Substitutions in a minibinder against an AA9 lytic polysaccharide monooxygenase

The target was an AA9 family lytic polysaccharide monooxygenase from Pezizomycotina.

Target sequence: MKNLSVLLSLAATFQGALAHYRWTSLVANGTKTADYYFVRQNTNYNSPVTDVTSNDIRCNAGGLASGASTNTATITAGSTVGFALDQSIYHIGPIQVYMSKAPSTASSYDGSGDWFKLAQLGPSFSSGAINWDATQVGQYTFKLPSSTPSGQYLLRVEHIAVHAASGANGAQFYISCANVNVVGGGSGKPGPTIKLPGGYKATDPGILFNPYYPVPTSYTFPGPAVWSG

Starting binder sequence: MSLFMSDEEEKKSKEFFLLYLEMFEQALKDNFTDKMTEEKAEAMMKNFFNQYKHDKILSPKYLKLMKEEMLKIVKEAFKKR

Co-folded model of the target and the binder:
């Protein structure tokens, strides 16, 4: 009676309940802020986005609608900022951070404009194996370039879980957006940029990716190169 | 400091152990072609183990069992060939 089909059914149930997480709070000025105070509320709880052609790839399910009820954090260009999770990352895969300048207020912005990448955390490779630095991470922070122009932005974090990404739509995107107002900025020219949706393809080598076999020797991050200021 | 996890932590550790074993068995099955060799399957096993061995949810007991059970999965696959 014990067979692989029964075990797979149980594992799918456990995987859905056990290993999911949310980016619930902004980290700014060395402090984890309250959950969903500056981070836009989502409607899918801890379930990932899997459709890279959906508007949900921007700010998660519900994150476009919740913008108006989400507070805007003031952050200083050149400061260390980021996000915290409600529990540590269990799945293998990279973290990436983007920003998109609002044409008016961050809270009214739907993220339809240009997105530039600020940070990425990927694997390292040694002696025929991958190591994922994002595994066990409970928060991720980076230095916002001091040349970042002042103004209002969406700040977007994603963890791309690639543990089941060898099949179509198997990559799982754990996404949040925060409303931010950047002060003390400079005259930088952020780029390169992408649209979301539009900038990711389901067939991109960092999205359709087999982490197990053949044993990988490289990883190509989806989206544009990091803007370093 | 205790070397044993709480009952709740141990239960959660067992659940992830079973999940990771199933994930490995499926990954091996998906790639088990005529060209798969035992050496390549062991390299795959070592790569898989390396990606999950630092997961703090796995107690030392289940981390050891995962390594042992993954090797059994490889050996059994080639025994049936």
């Amino acid at each position: 009676m014990k067979n692989l089909s029964v075990l797979l059914s149980l594992a799918a149930t456990f995987q859905g309940a056990l290993a999911h997480y949310r980016w619930t709070s902004l980290v700014a000025n060395g402090t984890k802020t309250a959950d969903y105070y500056f981070v836009r509320q989502n409607t899918n709880y801890n379930s990932p986005v899997t459709d890279v052609t959906s508007n949900d790839i921007r700010c998660n399910a519900g994150g476009l609608a919740s913008g108006a009820s989400t507070n805007t954090a003031t952050i200083t260009a050149g400061s260390t900022v980021g996000f915290a999770l409600d529990q540590s990352i269990y799945h293998i895969g990279p973290i990436q951070v983007y920003m998109s300048k609002a044409p008016s207020t961050a809270s009214s912005y739907d993220g339809s404009g240009d997105w530039f990448k600020l940070a990425q955390l990927g694997p390292s490779f040694s002696s025929g194996a991958i190591n994922w630095d994002a595994t066990q991470v409970g928060q991720y922070t980076f230095k916002l370039p001091s040349s970042t122009p002042s103004g209002q932005y969406l700040l977007r974090v994603e963890h791309i879980a690639v543990h089941a990404a060898s099949g179509a739509n198997g990559a799982q995107f754990y996404i949040s957006c925060a409303n931010v107002n950047v002060v003390g900025g400079g005259s930088g020219k952020p780029g390169p940029t992408i649209k979301l949706p539009g900038g990711y393809k389901a067939t991109d080598p960092g999205i359709l990716f087999n982490p197990y076999y053949p044993v990988p020797t490289s990883y190509t991050f989806p989206g544009p190169a990091v803007w370093s200021g | 400091m205790s070397l044993f996890m709480s009952d709740e932590e141990e239960k959660k550790s067992k659940e992830f152990f079973l999940l990771y074993l199933e994930m490995f068995e499926q990954a091996l099955k998906d790639n088990f072609t005529d060209k798969m060799t035992e050496e390549k399957a062991e390299a795959m096993m070592k790569n898989f183990f390396n990606q999950y061995k630092h997961d703090k949810i796995l107690s030392p007991k289940y981390l050891k069992l995962m390594k042992e059970e993954m090797l059994k999965i490889v050996k059994e696959a080639f025994k049936k060939r």

All structures and outcomes described here are model predictions, not experimental measurements.

The first mutant, Y20I/K40Y, altered two binder residues: Y20 in helix 1, which grazed target Y90, and K40 in helix 2, which grazed target Y213. Predicted affinity was far lower, and the starting design remained the incumbent. The mutant could not be placed reliably on the target, so contacts offered no explanation, and neither substitution could be blamed alone.

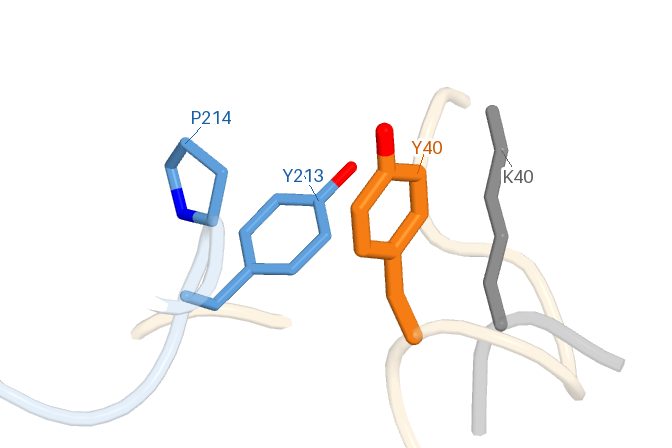
K40Y near target Y213 and P214, with the old side chain in gray, the new one in orange and target residues in blue. Throughout, dashed lines are the polar contacts of just the one model drawn; a bond that most other predictions lack is treated as absent in the text.

K29R changed a helix 1 lysine that made slight contact with target L4. Predicted affinity was essentially unchanged, and the incumbent stayed. The arginine found no stable partner, suggesting that the choice of cation mattered little here.

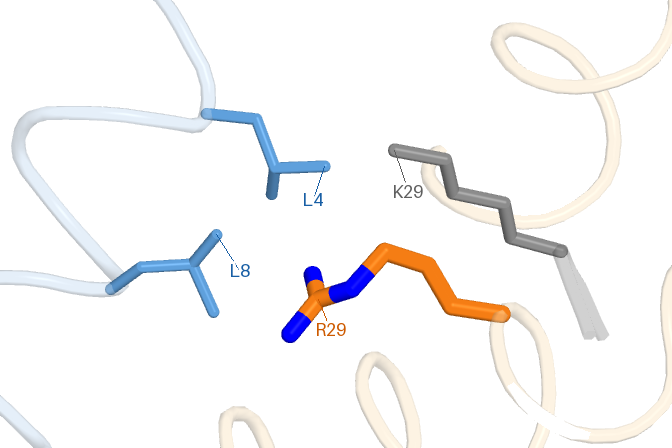
K29R with target L4 and L8.

In the loop after helix 2, D55N replaced an aspartate that hydrogen-bonded to target Q136. The substitution was computed to be favorable, and the mutant became the incumbent. Asparagine kept that bond, added one to the backbone of target Y90, and lay against target Y90 and T135. A neutral amide can donate hydrogen bonds and is easier to desolvate than a carboxylate, which probably suited these target loops.

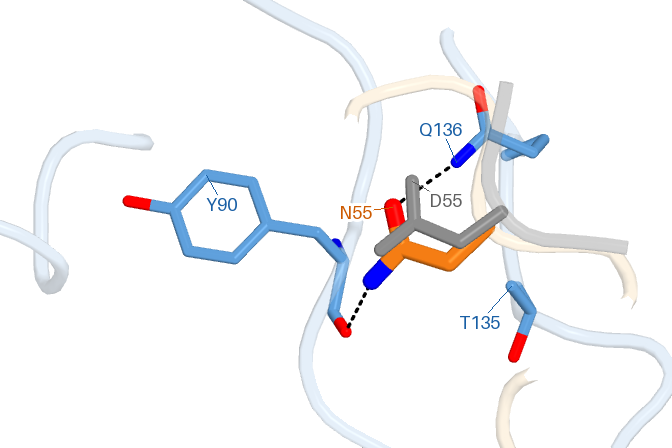
D55N with target Y90, T135 and Q136.

N47L replaced a helix 2 asparagine that touched target A129 and V215 and hydrogen-bonded to the target backbone at I130, P211 and Y212. It was computed to be strongly unfavorable and was discarded. No trustworthy binding geometry emerged. Leucine is similar in size, but its side chain cannot form hydrogen bonds, so the binder probably lost a polar anchor.

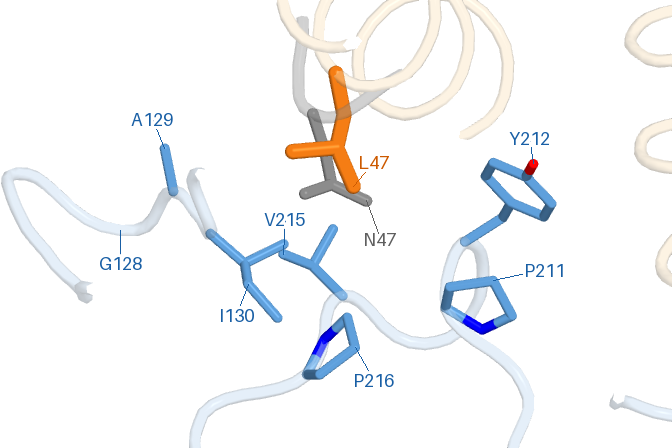
N47L with target A129, I130, P211, Y212 and V215.

M23Q/K56L changed a helix 1 methionine resting on target H163 and a loop lysine resting on target Q136. With predicted affinity about level, neither substitution was kept. Both new residues retained those partners, and the backbone of binder L56 bonded to target Q136. Elsewhere, binder N31 gained a hydrogen bond to target N210, while binder Y52 and N55 lost theirs to target Y212 and Y90, respectively. Gains and losses may have canceled.

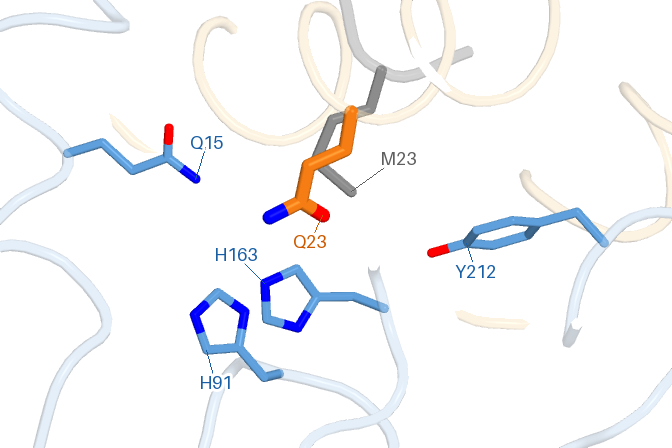
M23Q with target Q15, H91, H163 and Y212.

E76D shortened a helix 3 glutamate that had no persistent contact with the target. The change was computed to be neutral and was not retained. Aspartate preserved the charge and likewise stayed out of the interface.

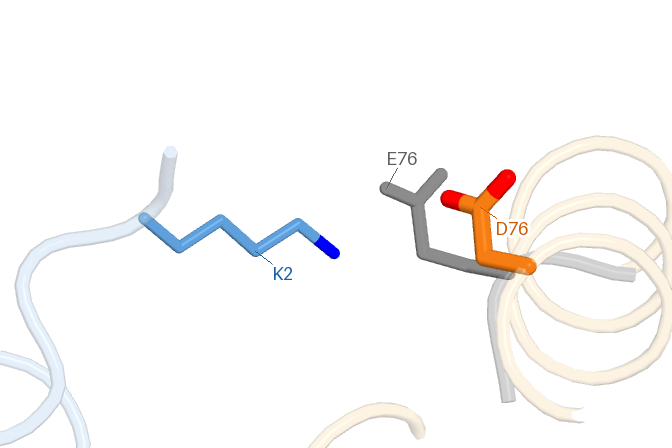
E76D with target K2.

M23I exchanged the methionine against target H163 for a branched side chain. Predicted affinity was higher, giving a new incumbent that carried M23I/D55N. Isoleucine still met H163, while binder F16, N31 and K40 gained contacts with target A19, N210 and Y213, respectively, and binder N47 and N50 lost bonds to the target I130 backbone. Some of those gains had also appeared with M23Q/K56L, to no benefit. A compact, nonpolar side chain may simply have fitted better than flexible methionine or glutamine.

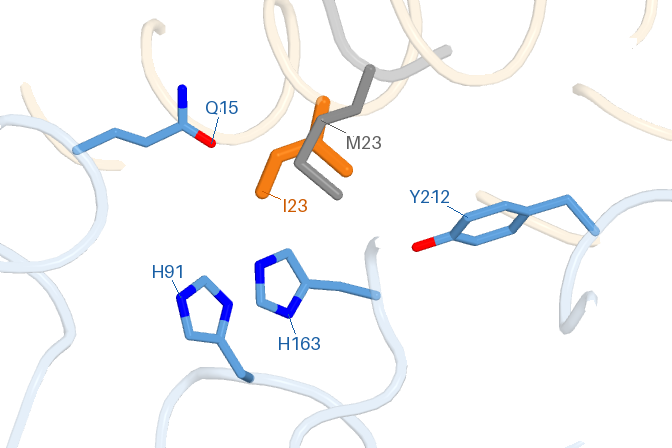
M23I with target Q15, H91, H163 and Y212.

M44Y put an aromatic ring in helix 2, where methionine lay against target Y212 and Y213. The mutant had much lower predicted affinity and was set aside. Tyrosine touched the same pair, but binder Q51 no longer packed against target W132. The bulky, rigid ring may have disturbed the seating of the helix.

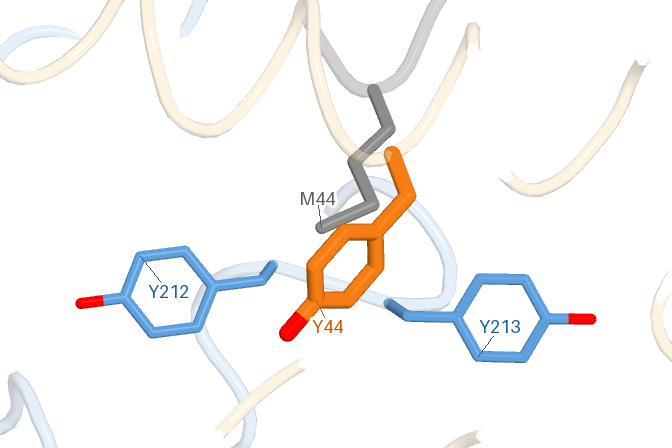
M44Y with target Y212 and Y213.

F49Y added a hydroxyl to a helix 2 residue with no lasting target contact. Predicted affinity hardly moved, and the incumbent stood. The tyrosine did not engage the target either, which probably accounted for the indifference.

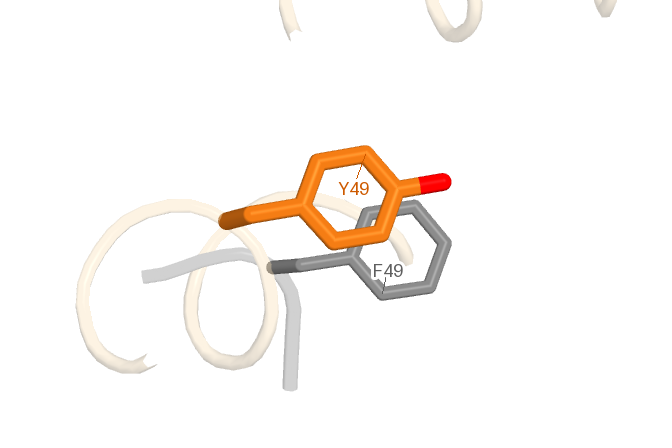
F49Y, with no target residue near enough to be drawn.

F16L/K40D combined substitutions in helices 1 and 2, where binder F16 touched target L18, A19 and Y90, and binder K40 touched target Y213. The pair was computed to be favorable, and both joined the incumbent. Leucine kept target L18 and Y90, and aspartate kept Y213. Binder K11 and E15 now reached target A17, with E15 bonding to its backbone, although binder L19 and I57 lost contact with target L18 and Y90, respectively. The smaller leucine may have let helix 1 settle differently, but the contributions of the two substitutions could not be separated.

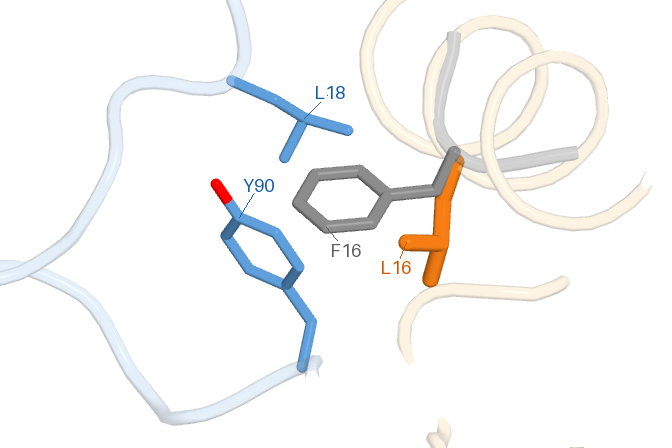
F16L with target L18 and Y90, the old binder superimposed on the new pose.

N55D restored the starting aspartate where asparagine now lay against target T135 and Q136. Predicted affinity was far lower, so asparagine stayed. Aspartate hydrogen-bonded to Q136 but left T135, and binder K11 and E15 lost their packing against target A17. Since asparagine was preferred even without its earlier hydrogen bonds, its advantage probably lay in its neutrality and its fit against T135.

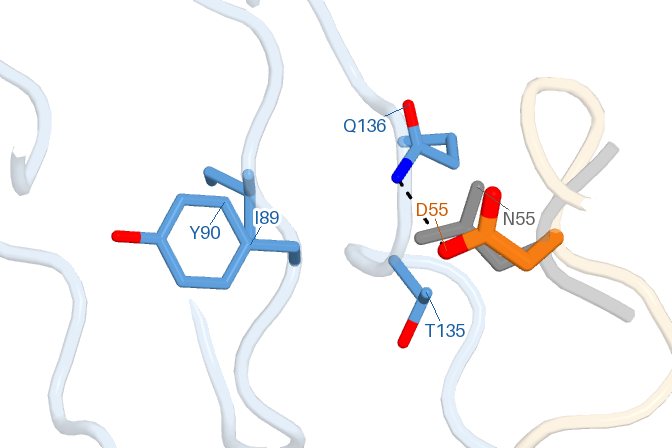
N55D with target I89, Y90, T135 and Q136.

I73Y enlarged a helix 3 residue that only brushed target L4. It made no appreciable difference to predicted affinity and was dropped. Tyrosine held no stable target contact, and a new hydrogen bond from binder H54 to target N131 brought no evident benefit.

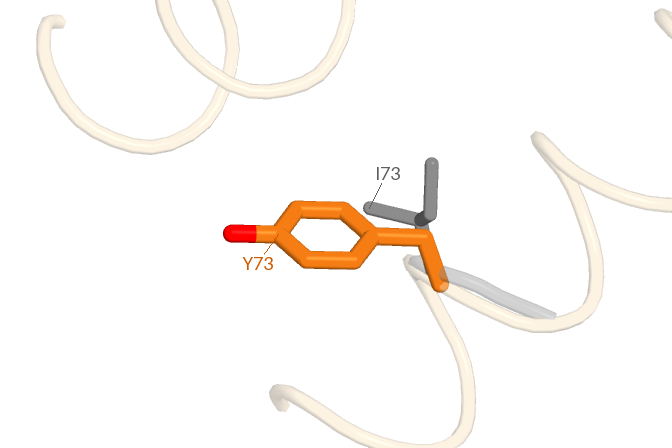
I73Y, the old binder superimposed on the new pose, with no target residue near enough to be drawn.

In helix 1, L18I replaced a binder leucine that leaned on target F14. The substitution was computed to be neutral, leaving the incumbent in place. Isoleucine met target A11 instead, apparently trading one nonpolar contact for a comparable one.

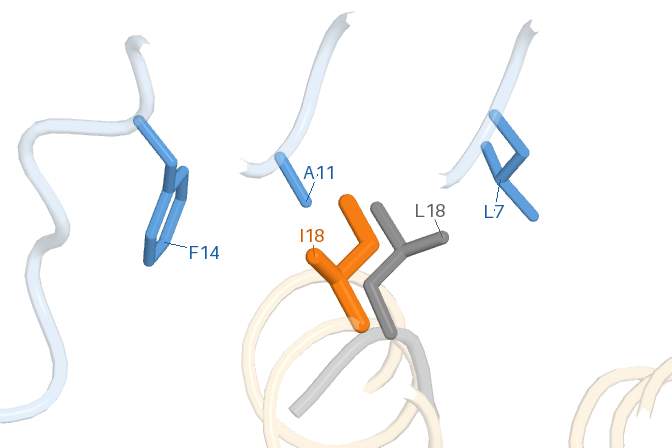
L18I with target L7, A11 and F14.

One turn along, L21F changed a leucine in contact with target L7. Predicted affinity remained about the same, and leucine was kept. Phenylalanine reached target L4, and binder D40 gained a hydrogen bond to target Y213, but binder E15 lost its bonds to the target backbone at A17 and L18. These shifts may have offset one another.

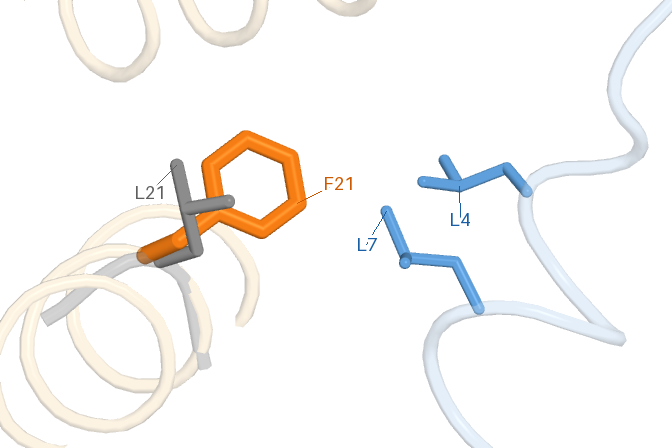
L21F with target L4 and L7.

M44L revisited the methionine against target Y212 and Y213. This change was computed to be neither favorable nor unfavorable and was not adopted. Leucine preserved both contacts. Taken with M44Y, the result suggested a site suited to a medium aliphatic side chain.

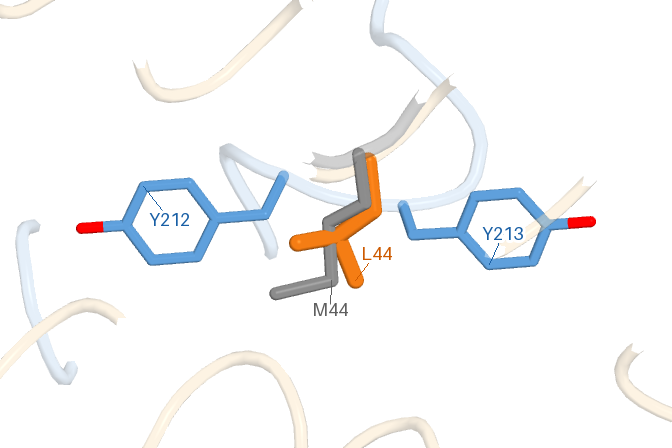
M44L with target Y212 and Y213.

N31R/E69V replaced a helix 1 asparagine, which hydrogen-bonded to target N210 and touched target Y213, and a helix 3 glutamate with no regular target partner. Predicted affinity was lower, and the incumbent held. Arginine stayed against Y213 and bonded to its backbone but gave up N210, while valine remained outside the interface. The lost bond may have mattered, as may valine's weak helix propensity, but neither substitution was tested alone.

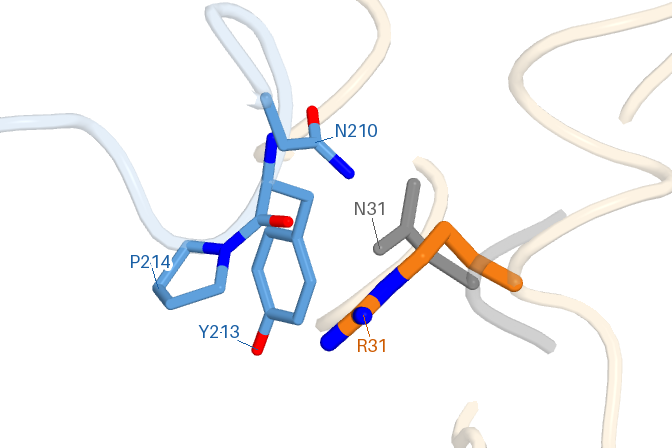
N31R with target N210, Y213 and P214.

The best design overall was F16L/M23I/K40D/D55N, which had a confidently modeled interface and far higher predicted affinity than the start.

Final binder sequence: MSLFMSDEEEKKSKELFLLYLEIFEQALKDNFTDKMTEEDAEAMMKNFFNQYKHNKILSPKYLKLMKEEMLKIVKEAFKKR

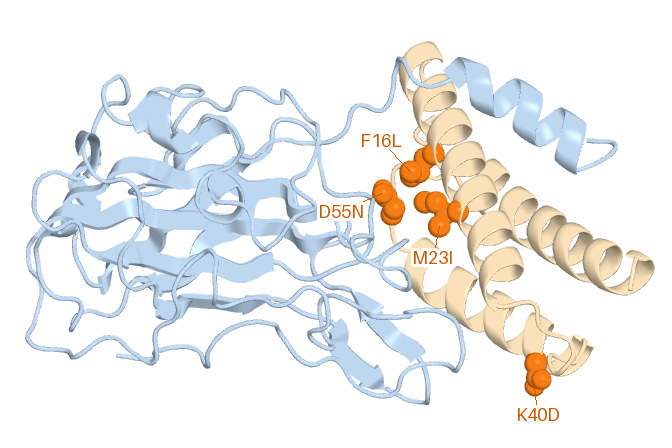
The whole final complex, with the target in pale blue, the binder in pale orange and side chains that differ from the start as orange spheres.

The predictions favored a binder that held the target loop from N210 to V215 through both hydrogen bonds and close packing. Binder N47 and Q51 supplied amides to its backbone, with Q51 also engaging target W132, and binder N31 bonded to target N210. Binder F48, Y52 and a methionine or leucine at position 44 covered target Y212, although positions 48, 51 and 52 were never varied. Elsewhere the predictions preferred isoleucine at binder position 23, against target H163, and neutral asparagine at 55, against target T135 and Q136. Leucine at 16, against target L18 and Y90, and aspartate at 40, against target Y213, were supported only as a pair.

By the same predictions, the binder substitutions to avoid were leucine in place of the amide at 47, a bulky tyrosine at 44, a carboxylate at 55, and the combinations Y20I/K40Y and N31R/E69V. Nonpolar exchanges at binder positions 18 and 21, like the peripheral changes at 29, 49, 73 and 76, were tolerated but offered no predicted gain.